Scientist: The target is a HicB family antitoxin from a type II toxin-antitoxin system in Hyphomicrobiales, and the stretch shown may be only one domain of it. Target sequence: MRHFLAILEDAGPNHAVGVWFPDVPGCFSAGDTFDEALVNAREALASHLALLRSEGAALPSPRTIEELKRDSEVAGELKDYIVAAVDYDEAAISEAAE
The starting binder is a nanobody, with residues simply counted along the chain. Starting sequence: QVQLVESGGGLVQAGDSLRLSCAASGRIPRGYTMGWFRQAPGKERERVASIRLQDGTTDYADSVKGRFTISRDNAKRTLYLQMNTLKPEDTAVYYCAAISFVGAEYWGQGTQVTVSS

Predicted starting complex, target first:
């Protein structure tokens, strides 16, 4: 199992918890709680990567938290928000390339 | 709290160009989309242009395609709207916004653009 790091935002009582991936532009998830948002994020990530592969697009490469800390565009989010590792099944996604 | 402040509005003649700027008081998370909206008197606010911060993907209302260009300066965290070939129909208050996937919103106070024939 490999993973992408995700950012989780609690935008207040009138909004769901939002999820985005610094290394997977356009992949979003949400949930009523942080736990639900993480569960949904696994499914969203797997679906997004499978779609990219089926379209013949290059898959994004995951960066480590240390690499993200060195990216000035992302580093502030790592300080301000909850960060989680979201696993994906590399083998299942690889089948779409065949 | 992040504040958005628009500038660059004014009175111009049809066919002229203007560039609007939107300065953010702090960091806008990259999971947000920023955009320009406008509201003419007696009408509903409408989306003019948007840009996804993660990858720069843009989208435009049909009424402004080919005339307006949204962009941002990565170093200054400033959003721009270049408005070319302005028409009287473009007369409105223009608002800058940052909107999350879950609907959290930050709005500027607006800047007036008036295009006379």
């Amino acid at each position: 199992m490999r993973h992408f790091l995700a950012i989780l935002e609690d935008a207040g009582p009138n909004h769901a918890v939002g999820v985005w991936f610094p290394d997977v532009p356009g992949c979003f998830s949400a949930g009523d709680t942080f736990d639900e948002a993480l569960v949904n994020a696994r499914e969203a990530l797997a679906s997004h990567l499978a779609l990219l592969r089926s379209e013949g697009a290059a898959l994004p490469s995951p960066r480590t938290i240390e690499e993200l800390k060195r990216d000035s565009e992302v580093a502030g989010e790592l300080k301000d928000y909850i960060v989680a590792a979201v696993d994906y099944d590399e083998a299942a996604i690889s089948e779409a390339a065949e | 709290q992040v504040q958005l402040v628009e500038s660059g509005g004014g009175l111009v003649q049809a066919g002229d160009s203007l560039r609007l700027s939107c300065a953010a008081s702090g960091r806008i998370p990259r999971g947000y989309t920023m955009g320009w909206f406008r509201q003419a008197p007696g009408k509903e606010r409408e989306r003019v242009a948007s840009i996804r911060l993660q990858d720069g993907t843009t989208d435009y209302a049909d009424s402004v395609k080919g005339r307006f260009t949204i962009s941002r300066d990565n170093a200054k965290r400033t959003l721009y709207l270049q408005m070319n070939t302005l028409k009287p129909e473009d007369t409105a208050v223009y608002y800058c916004a940052a909107i999350s996937f879950v609907g959290a919103e930050y709005w500027g106070q607006g800047t007036q653009v008036t295009v006379s024939s």
Which part of the target does it cover?

Colleague: A mixed patch. Trp20, Pro22, Pro25, Phe28 and Tyr81 of the target offer greasy or aromatic surface, Glu9, Glu73 and Glu77 bring negative charge, and Ala11, His15 and Ala16 form a smaller edge. All three of the binder's CDR loops touch it. Everything we discuss, structures and binding effects alike, is computed; none of it has been measured.

Scientist: The starting design is the first baseline, then. What is the expected effect of V102F, in CDR3, on binding?

Colleague: Expected to diminish binding. In the baseline, Val102 packs against the target's Ala16 and its backbone hydrogen-bonds to His15. The model can't place Phe102 with confidence. Size is a likely reason, since a large aromatic ring replaces a small side chain. The baseline stays.

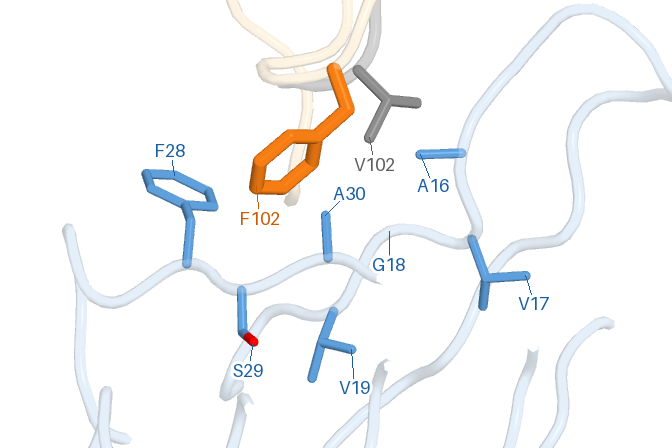
V102F in close-up, with the old side chain in gray, the new one in orange and target residues in blue, among them Ala16, Phe28 and Ser29. Dashes in these pictures mark polar contacts in a single prediction; some don't hold up in repeat predictions, and the text doesn't count them.

Scientist: Next, Y32H/D55P, one change in CDR1 and one in CDR2. Does this variant bind more tightly than the baseline?

Colleague: No; predicted binding is much weaker. Tyr32 hydrogen-bonds to the target's Glu9 and packs on it, while Asp55 only grazes Pro25. Neither replacement settles into a trustworthy position. Losing the tyrosine's contact with Glu9 may matter, but the two changes can't be separated here. The baseline is kept.

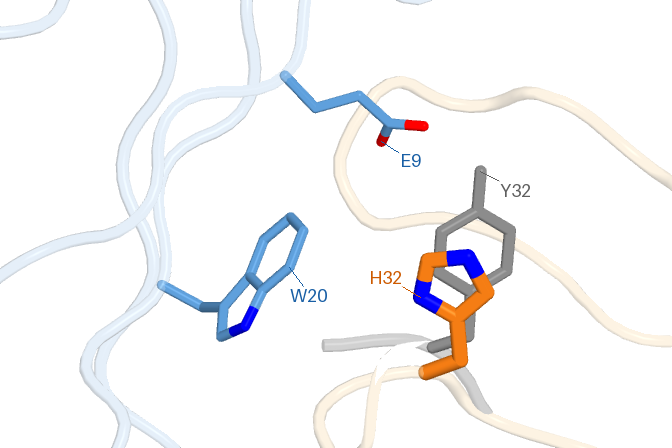
Y32H, laid onto the earlier design's pose, with target residues Glu9 and Trp20.

Scientist: Would F101M, in CDR3, be considered an affinity-maturing change?

Colleague: No, it is predicted to erode affinity. Phe101 lies on the target's Phe28 and Ser29, whereas Met101 shifts to Trp20. Binder Asn74 gains packing on Glu73, but Gln54 loses its hydrogen bond to the Gly26 backbone and Val102 loses its backbone bond to His15. Methionine is greasy but not aromatic, which may be why it is a poor substitute. The baseline holds.

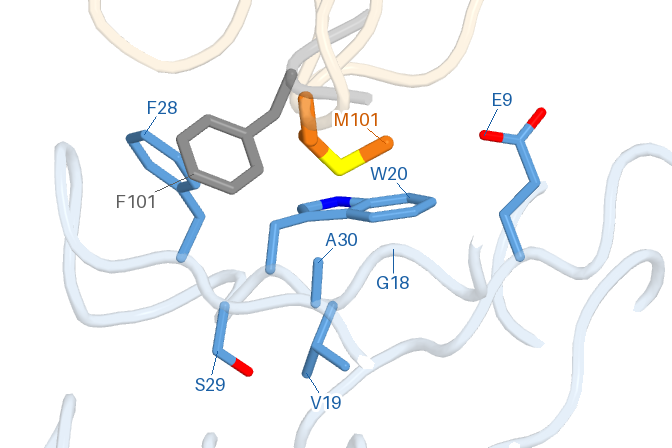
F101M in close-up, with target residues including Trp20, Phe28 and Ser29.

Scientist: After G31V/F101H, in CDR1 and CDR3, how well does the binder bind?

Colleague: Probably less well than before. Gly31 makes only glancing contact with the target's Trp20, Phe28 and Glu77, while Phe101 packs on Phe28 and Ser29. Both new side chains are modelled too uncertainly to read. Histidine is more polar than phenylalanine, which may suit this greasy spot less, though G31V could share the blame. No change to the baseline.

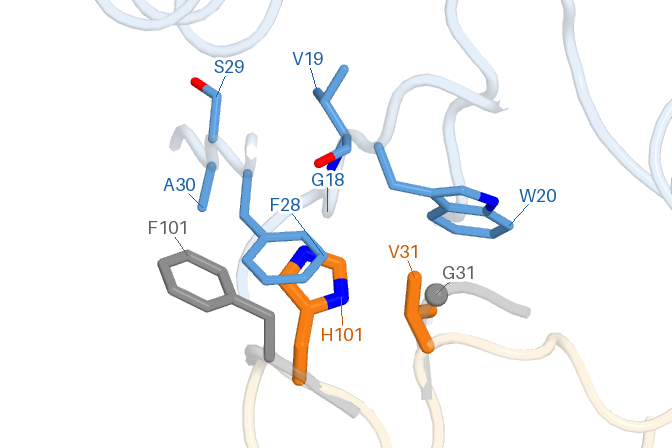
F101H and G31V in close-up, with target residues including Trp20, Phe28 and Ser29.

Scientist: What is the expected effect of P29I, in CDR1?

Colleague: Expected to diminish binding, and by a lot. Pro29 packs on the target's Trp20 and Tyr81, and the model is unsure where Ile29 goes. Isoleucine is also greasy, so greasiness alone doesn't seem to be enough; proline's rigidity may help hold the loop in shape. Pro29 remains in the baseline.

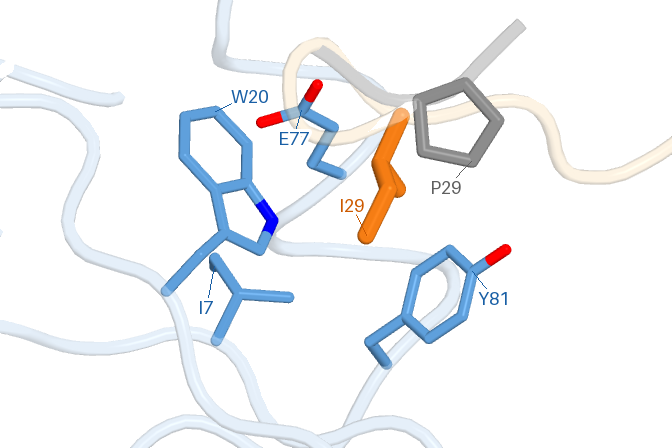
P29I in close-up, with target residues Ile7, Trp20, Glu77 and Tyr81.

Scientist: And D55S/S100F, in CDR2 and CDR3: tighter than the baseline?

Colleague: No; predicted binding is weaker. Both original residues sit at the margins, Asp55 brushing the target's Pro25 and Ser100 brushing Glu9. Neither new side chain has a reliable position, so the contacts don't explain the drop or say which change causes it. The baseline stands.

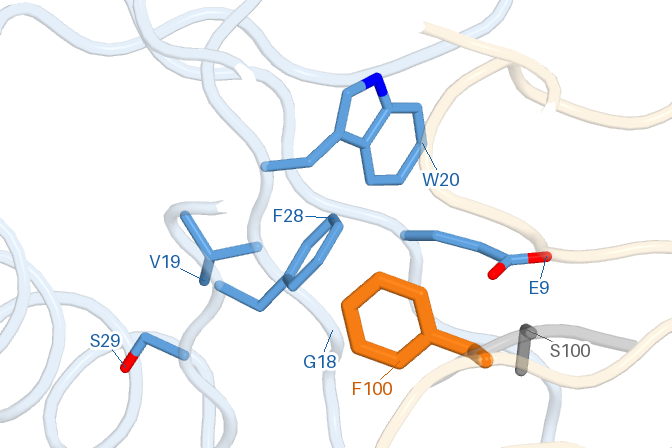
S100F in close-up, with target residues including Glu9, Trp20 and Phe28.

Scientist: Would G103H, in CDR3, count as affinity-maturing?

Colleague: No, it is predicted to erode affinity severely. Gly103 has no side chain and just skims the target's His15. His103 can't be placed confidently. Perhaps there is little room for a bulky ring here, or the loop needs glycine's flexibility. The glycine is retained.

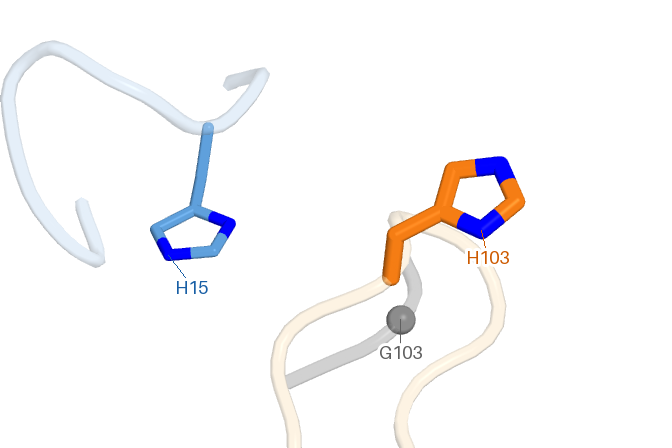
G103H in close-up, with target residue His15.

Scientist: How well does the binder bind after G103L/A104I, two neighbours in CDR3?

Colleague: Probably less well than before. Ile104 packs on the target's Ala11 and His15, which Ala104 hardly reaches. Leu103, however, finds no lasting contact, and the backbone bond from Val102 to His15 disappears. Added bulk at 103 may disturb the loop, but the pair hides each change's own effect. The baseline is unchanged.

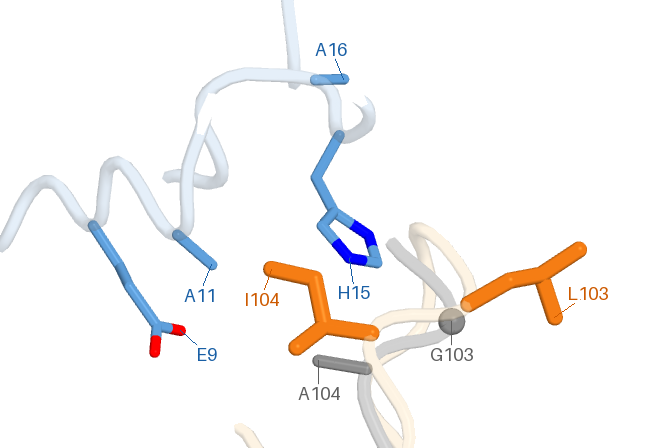
A104I and G103L in close-up, with target residues Glu9, Ala11, His15 and Ala16.

Scientist: What should we expect from V102L/G103L, also in CDR3?

Colleague: Expected to diminish binding strongly. Val102 packs on the target's Ala16 and bonds to His15 through its backbone; Gly103 lies lightly against His15. With both as leucine, the model loses confidence in where either side chain sits. Extra bulk at two adjacent positions is a plausible cause, though not one we can assign to either alone. Neither is adopted.

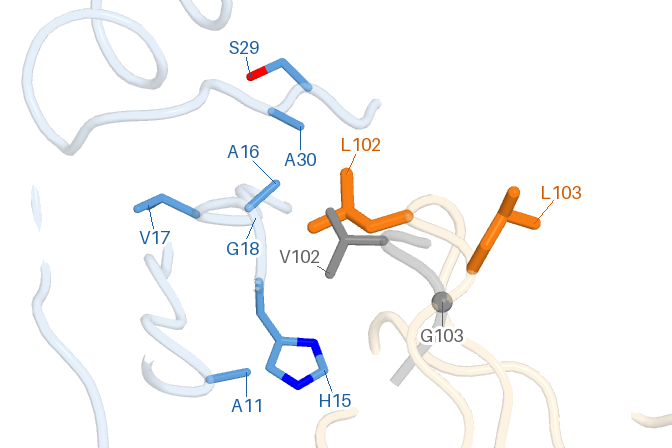
V102L and G103L in close-up, with target residues including His15, Ala16 and Val17.

Scientist: Does P29L/R30K, in CDR1, bind more tightly than the baseline?

Colleague: No; predicted binding is far weaker. Pro29 packs on the target's Trp20 and Tyr81. Arg30 forms a salt bridge with Glu73, packs on it, and hydrogen-bonds to Glu77 through its backbone. Neither new residue is placed dependably. Lysine keeps the positive charge, so the loss of proline's rigidity may weigh more, but the pair doesn't prove it. The baseline stays.

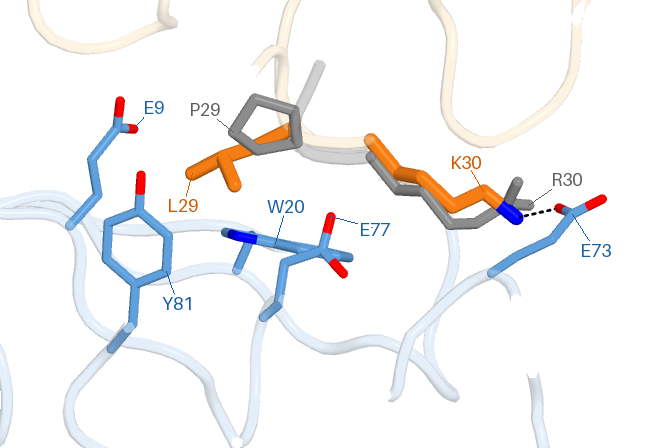
P29L and R30K in close-up, with target residues including Trp20, Glu73 and Tyr81.

Scientist: Would A104K, in CDR3, be considered affinity-maturing?

Colleague: Yes, it is predicted to mature affinity. Ala104 scarcely meets the target's Ala11 and His15, while Lys104 packs on both. Binder Asn74, in the framework, also picks up packing on Glu73. The lysine's longer side chain probably helps by covering more of this edge. A104K is carried forward into the new baseline.

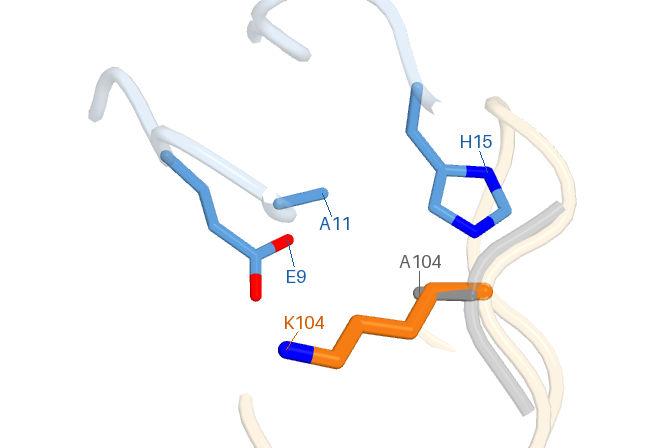
A104K in close-up, with target residues Glu9, Ala11 and His15.

Scientist: With Lys104 in place, how well does the binder bind after R27K/R52M, in CDR1 and CDR2?

Colleague: Probably better than before. Arg27 packs on the target's Gly76; Lys27 instead packs on Glu73 and its side chain hydrogen-bonds to the backbone of Ser72 and Glu73. Arg52 only skirts Pro25 and Gly26, whereas Met52 packs on Phe28. A greasy side chain plausibly suits Phe28 better than a charged one, but the two changes share the credit. Both join the baseline.

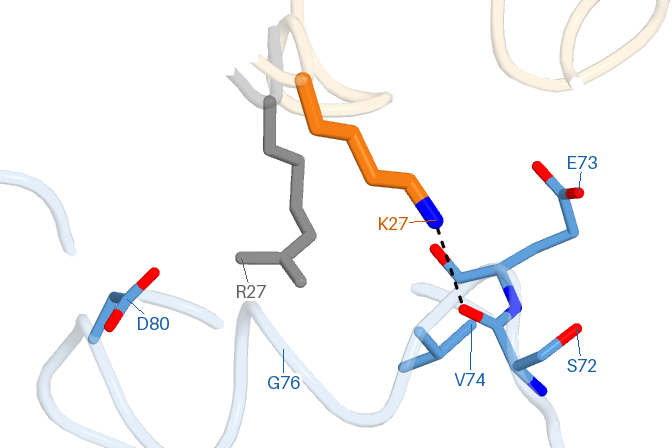
R27K in close-up, with target residues including Ser72, Glu73 and Gly76.

Scientist: Now P29N, in CDR1. What is its expected effect on binding?

Colleague: Expected to diminish binding greatly. Pro29 still packs on the target's Trp20 and Tyr81, and Asn29 has no dependable position. Asparagine is polar and lacks proline's rigid ring, and either could hurt here. Pro29 stays in the baseline.

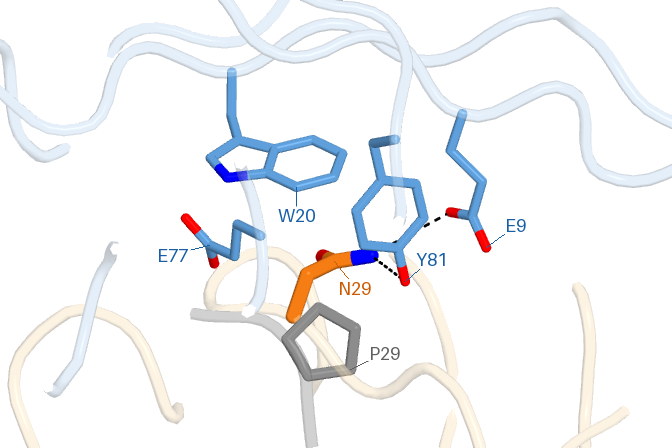
P29N in close-up, with target residues Glu9, Trp20, Glu77 and Tyr81.

Scientist: Does V102A, in CDR3, tighten binding relative to the baseline?

Colleague: No, predicted binding is essentially unchanged. Ala102 keeps the packing on the target's Ala16, though the backbone bond to His15 is no longer seen. The smaller side chain seems to be tolerated, so valine's extra size probably adds little. With no gain, the baseline keeps Val102.

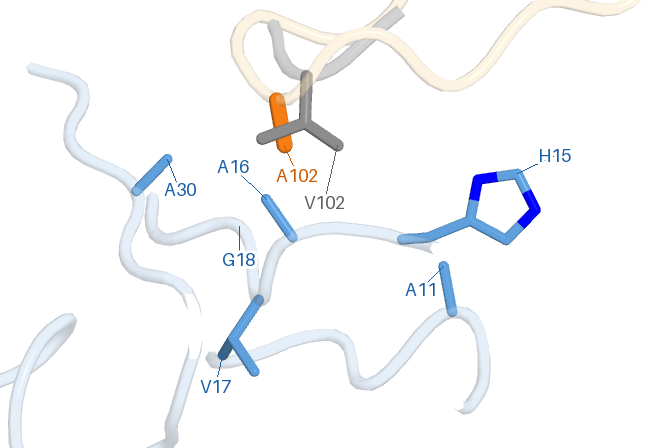
V102A in close-up, with target residues including Ala11, His15 and Ala16.

Scientist: Would R30S/Q54L, in CDR1 and CDR2, be affinity-maturing?

Colleague: Yes, it is predicted to mature affinity. Arg30 gives up its salt bridge with the target's Glu73; Ser30 hydrogen-bonds to Trp20 and Glu77 and keeps the backbone bond to Glu77. Gln54 trades side-chain bonds to the backbone of Phe21 and Gly26 for leucine's packing on Pro22 and Pro25. Greasy leucine plausibly suits those prolines, but this trial can't divide the credit. Both changes enter the baseline.

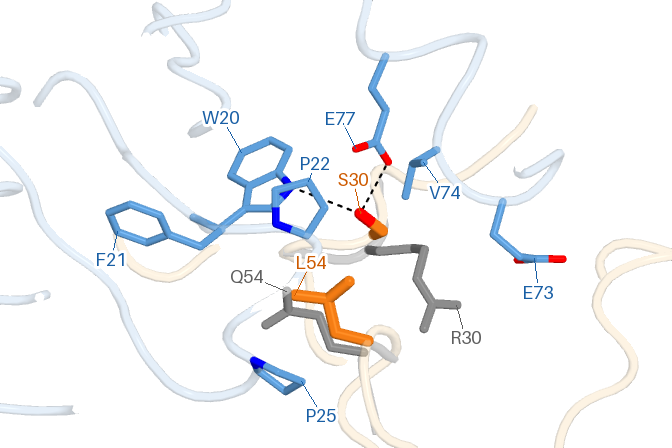
Q54L and R30S in close-up, with target residues including Trp20, Pro22, Pro25 and Glu77.

Scientist: How well does the binder bind after Y32R/L54T, in the same two loops?

Colleague: Probably much less well than before. Tyr32 packs on and hydrogen-bonds to the target's Glu9, and Leu54 packs on Pro22 and Pro25. Neither Arg32 nor Thr54 is confidently positioned. Arginine's charge is opposite to Glu9's, so charge alone evidently doesn't rescue the pair. Which change costs more is unclear. Tyr32 and Leu54 remain.

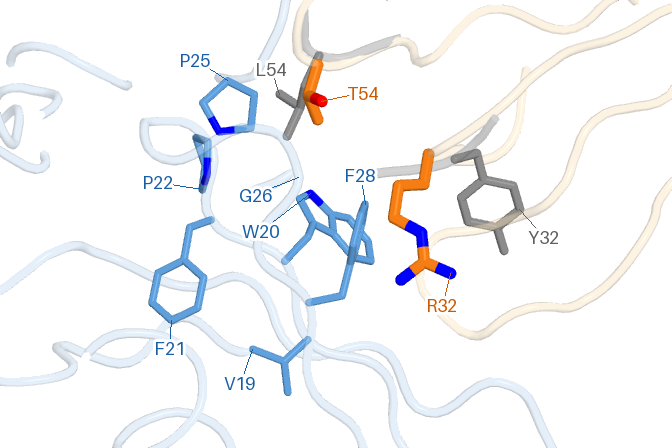
L54T and Y32R, laid onto the earlier design's pose, with target residues including Trp20, Pro22 and Pro25.

Scientist: What is the expected effect of F101L, in CDR3?

Colleague: Expected to diminish binding sharply. Phe101 now packs on the target's Phe28, Ser29 and Ala30; Leu101 touches Trp20 and Phe28 instead. Lys27 gains a side-chain bond to the Ser72 backbone, evidently without making up the loss. As with methionine, the missing aromatic ring is a reasonable suspect. The baseline holds.

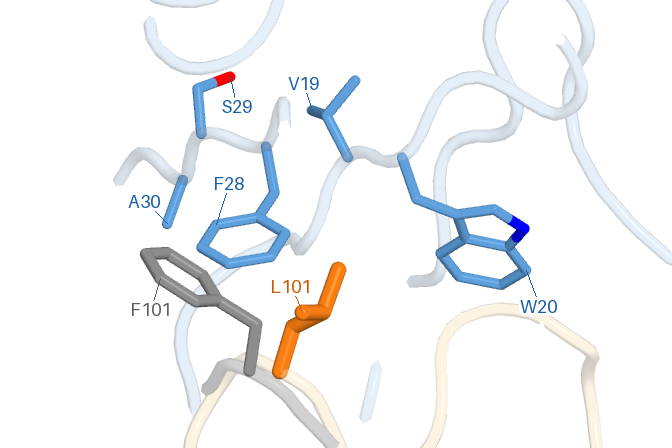
F101L in close-up, with target residues including Trp20, Phe28, Ser29 and Ala30.

Scientist: And P29N/Y32N, both in CDR1: tighter than the baseline?

Colleague: No; predicted binding is far weaker. Asn29 keeps the packing on the target's Trp20 and Tyr81 and even adds a hydrogen bond to Tyr81. Asn32, though, loses Tyr32's contact with Glu9. Around Glu73, binder Lys76 gains a salt bridge while Lys27 and Asn74 lose hydrogen bonds. The lost Glu9 contact may contribute, but the pair leaves that open. Neither change is kept.

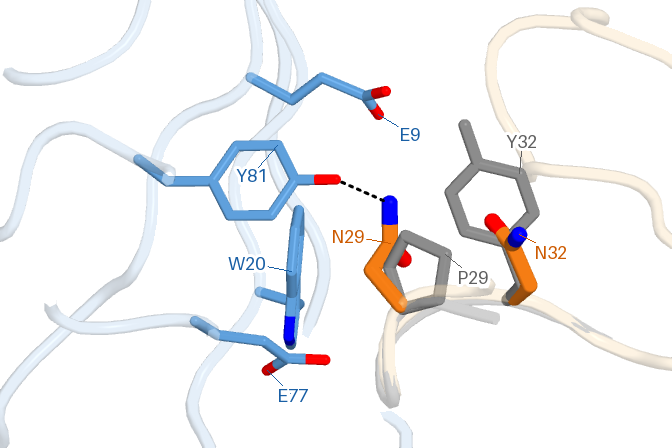
P29N and Y32N in close-up, with target residues Glu9, Trp20, Glu77 and Tyr81.

Scientist: Would P29F/G103H, in CDR1 and CDR3, be affinity-maturing?

Colleague: No, it is predicted to erode affinity heavily. Pro29 packs on the target's Trp20 and Tyr81, and Gly103 barely meets His15. Neither replacement has a clear position. Phenylalanine is greasy and aromatic but lacks proline's rigidity, and G103H is also predicted to hurt on its own. The baseline is unchanged.

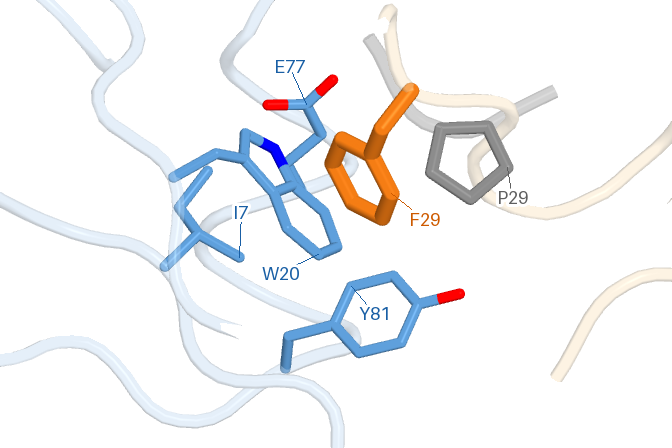
P29F in close-up, with target residues Ile7, Trp20, Glu77 and Tyr81.

Scientist: So which design stands at the end?

Colleague: The one carrying A104K, R27K/R52M and R30S/Q54L, predicted to bind far better than the start. Final sequence: QVQLVESGGGLVQAGDSLRLSCAASGKIPSGYTMGWFRQAPGKERERVASIMLLDGTTDYADSVKGRFTISRDNAKRTLYLQMNTLKPEDTAVYYCAAISFVGKEYWGQGTQVTVSS

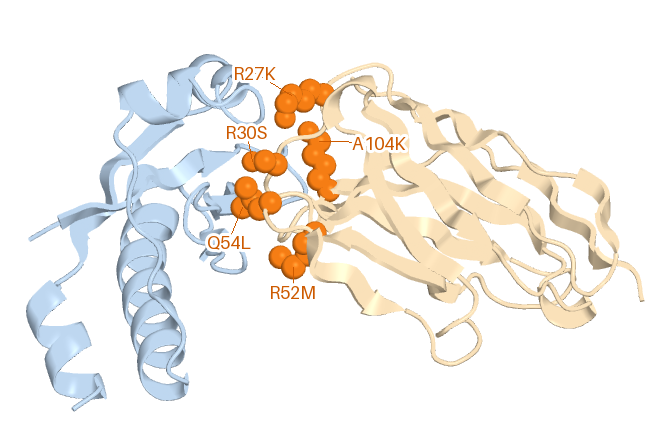
The whole final complex, with the target in pale blue, the binder in pale orange and the side chains that differ from the start as orange spheres.

Scientist: What does this target want from a binder?

Colleague: The predictions favor a rigid, greasy anchor in CDR1: Pro29 against the target's Trp20 and Tyr81. Every replacement tried there is predicted to be far worse, including isoleucine and asparagine on their own. They also favor an aromatic at 101 over Phe28, since methionine and leucine each fall short alone.

Next to it, the CDR3 loop seems to want little bulk. Alanine does as well as valine at 102, but phenylalanine doesn't; at 103, histidine alone is costly, and leucine appears only in losing pairs. One step further, at 104, a long lysine over Ala11 and His15 helps by itself.

Scientist: And the remaining positions?

Colleague: There the evidence comes from pairs, so hold it more loosely. Lys27 beside Glu73 and Met52 on Phe28 are favored together, as are Ser30 near Trp20 and Glu77 and Leu54 on the prolines. Tyr32 looks worth keeping for Glu9, though it is never changed alone. What to avoid, on these predictions, is replacing Pro29, giving up the aromatic at 101, or crowding 102 and 103. Nor does a new contact guarantee a gain: several variants pick one up and are still predicted to bind less well.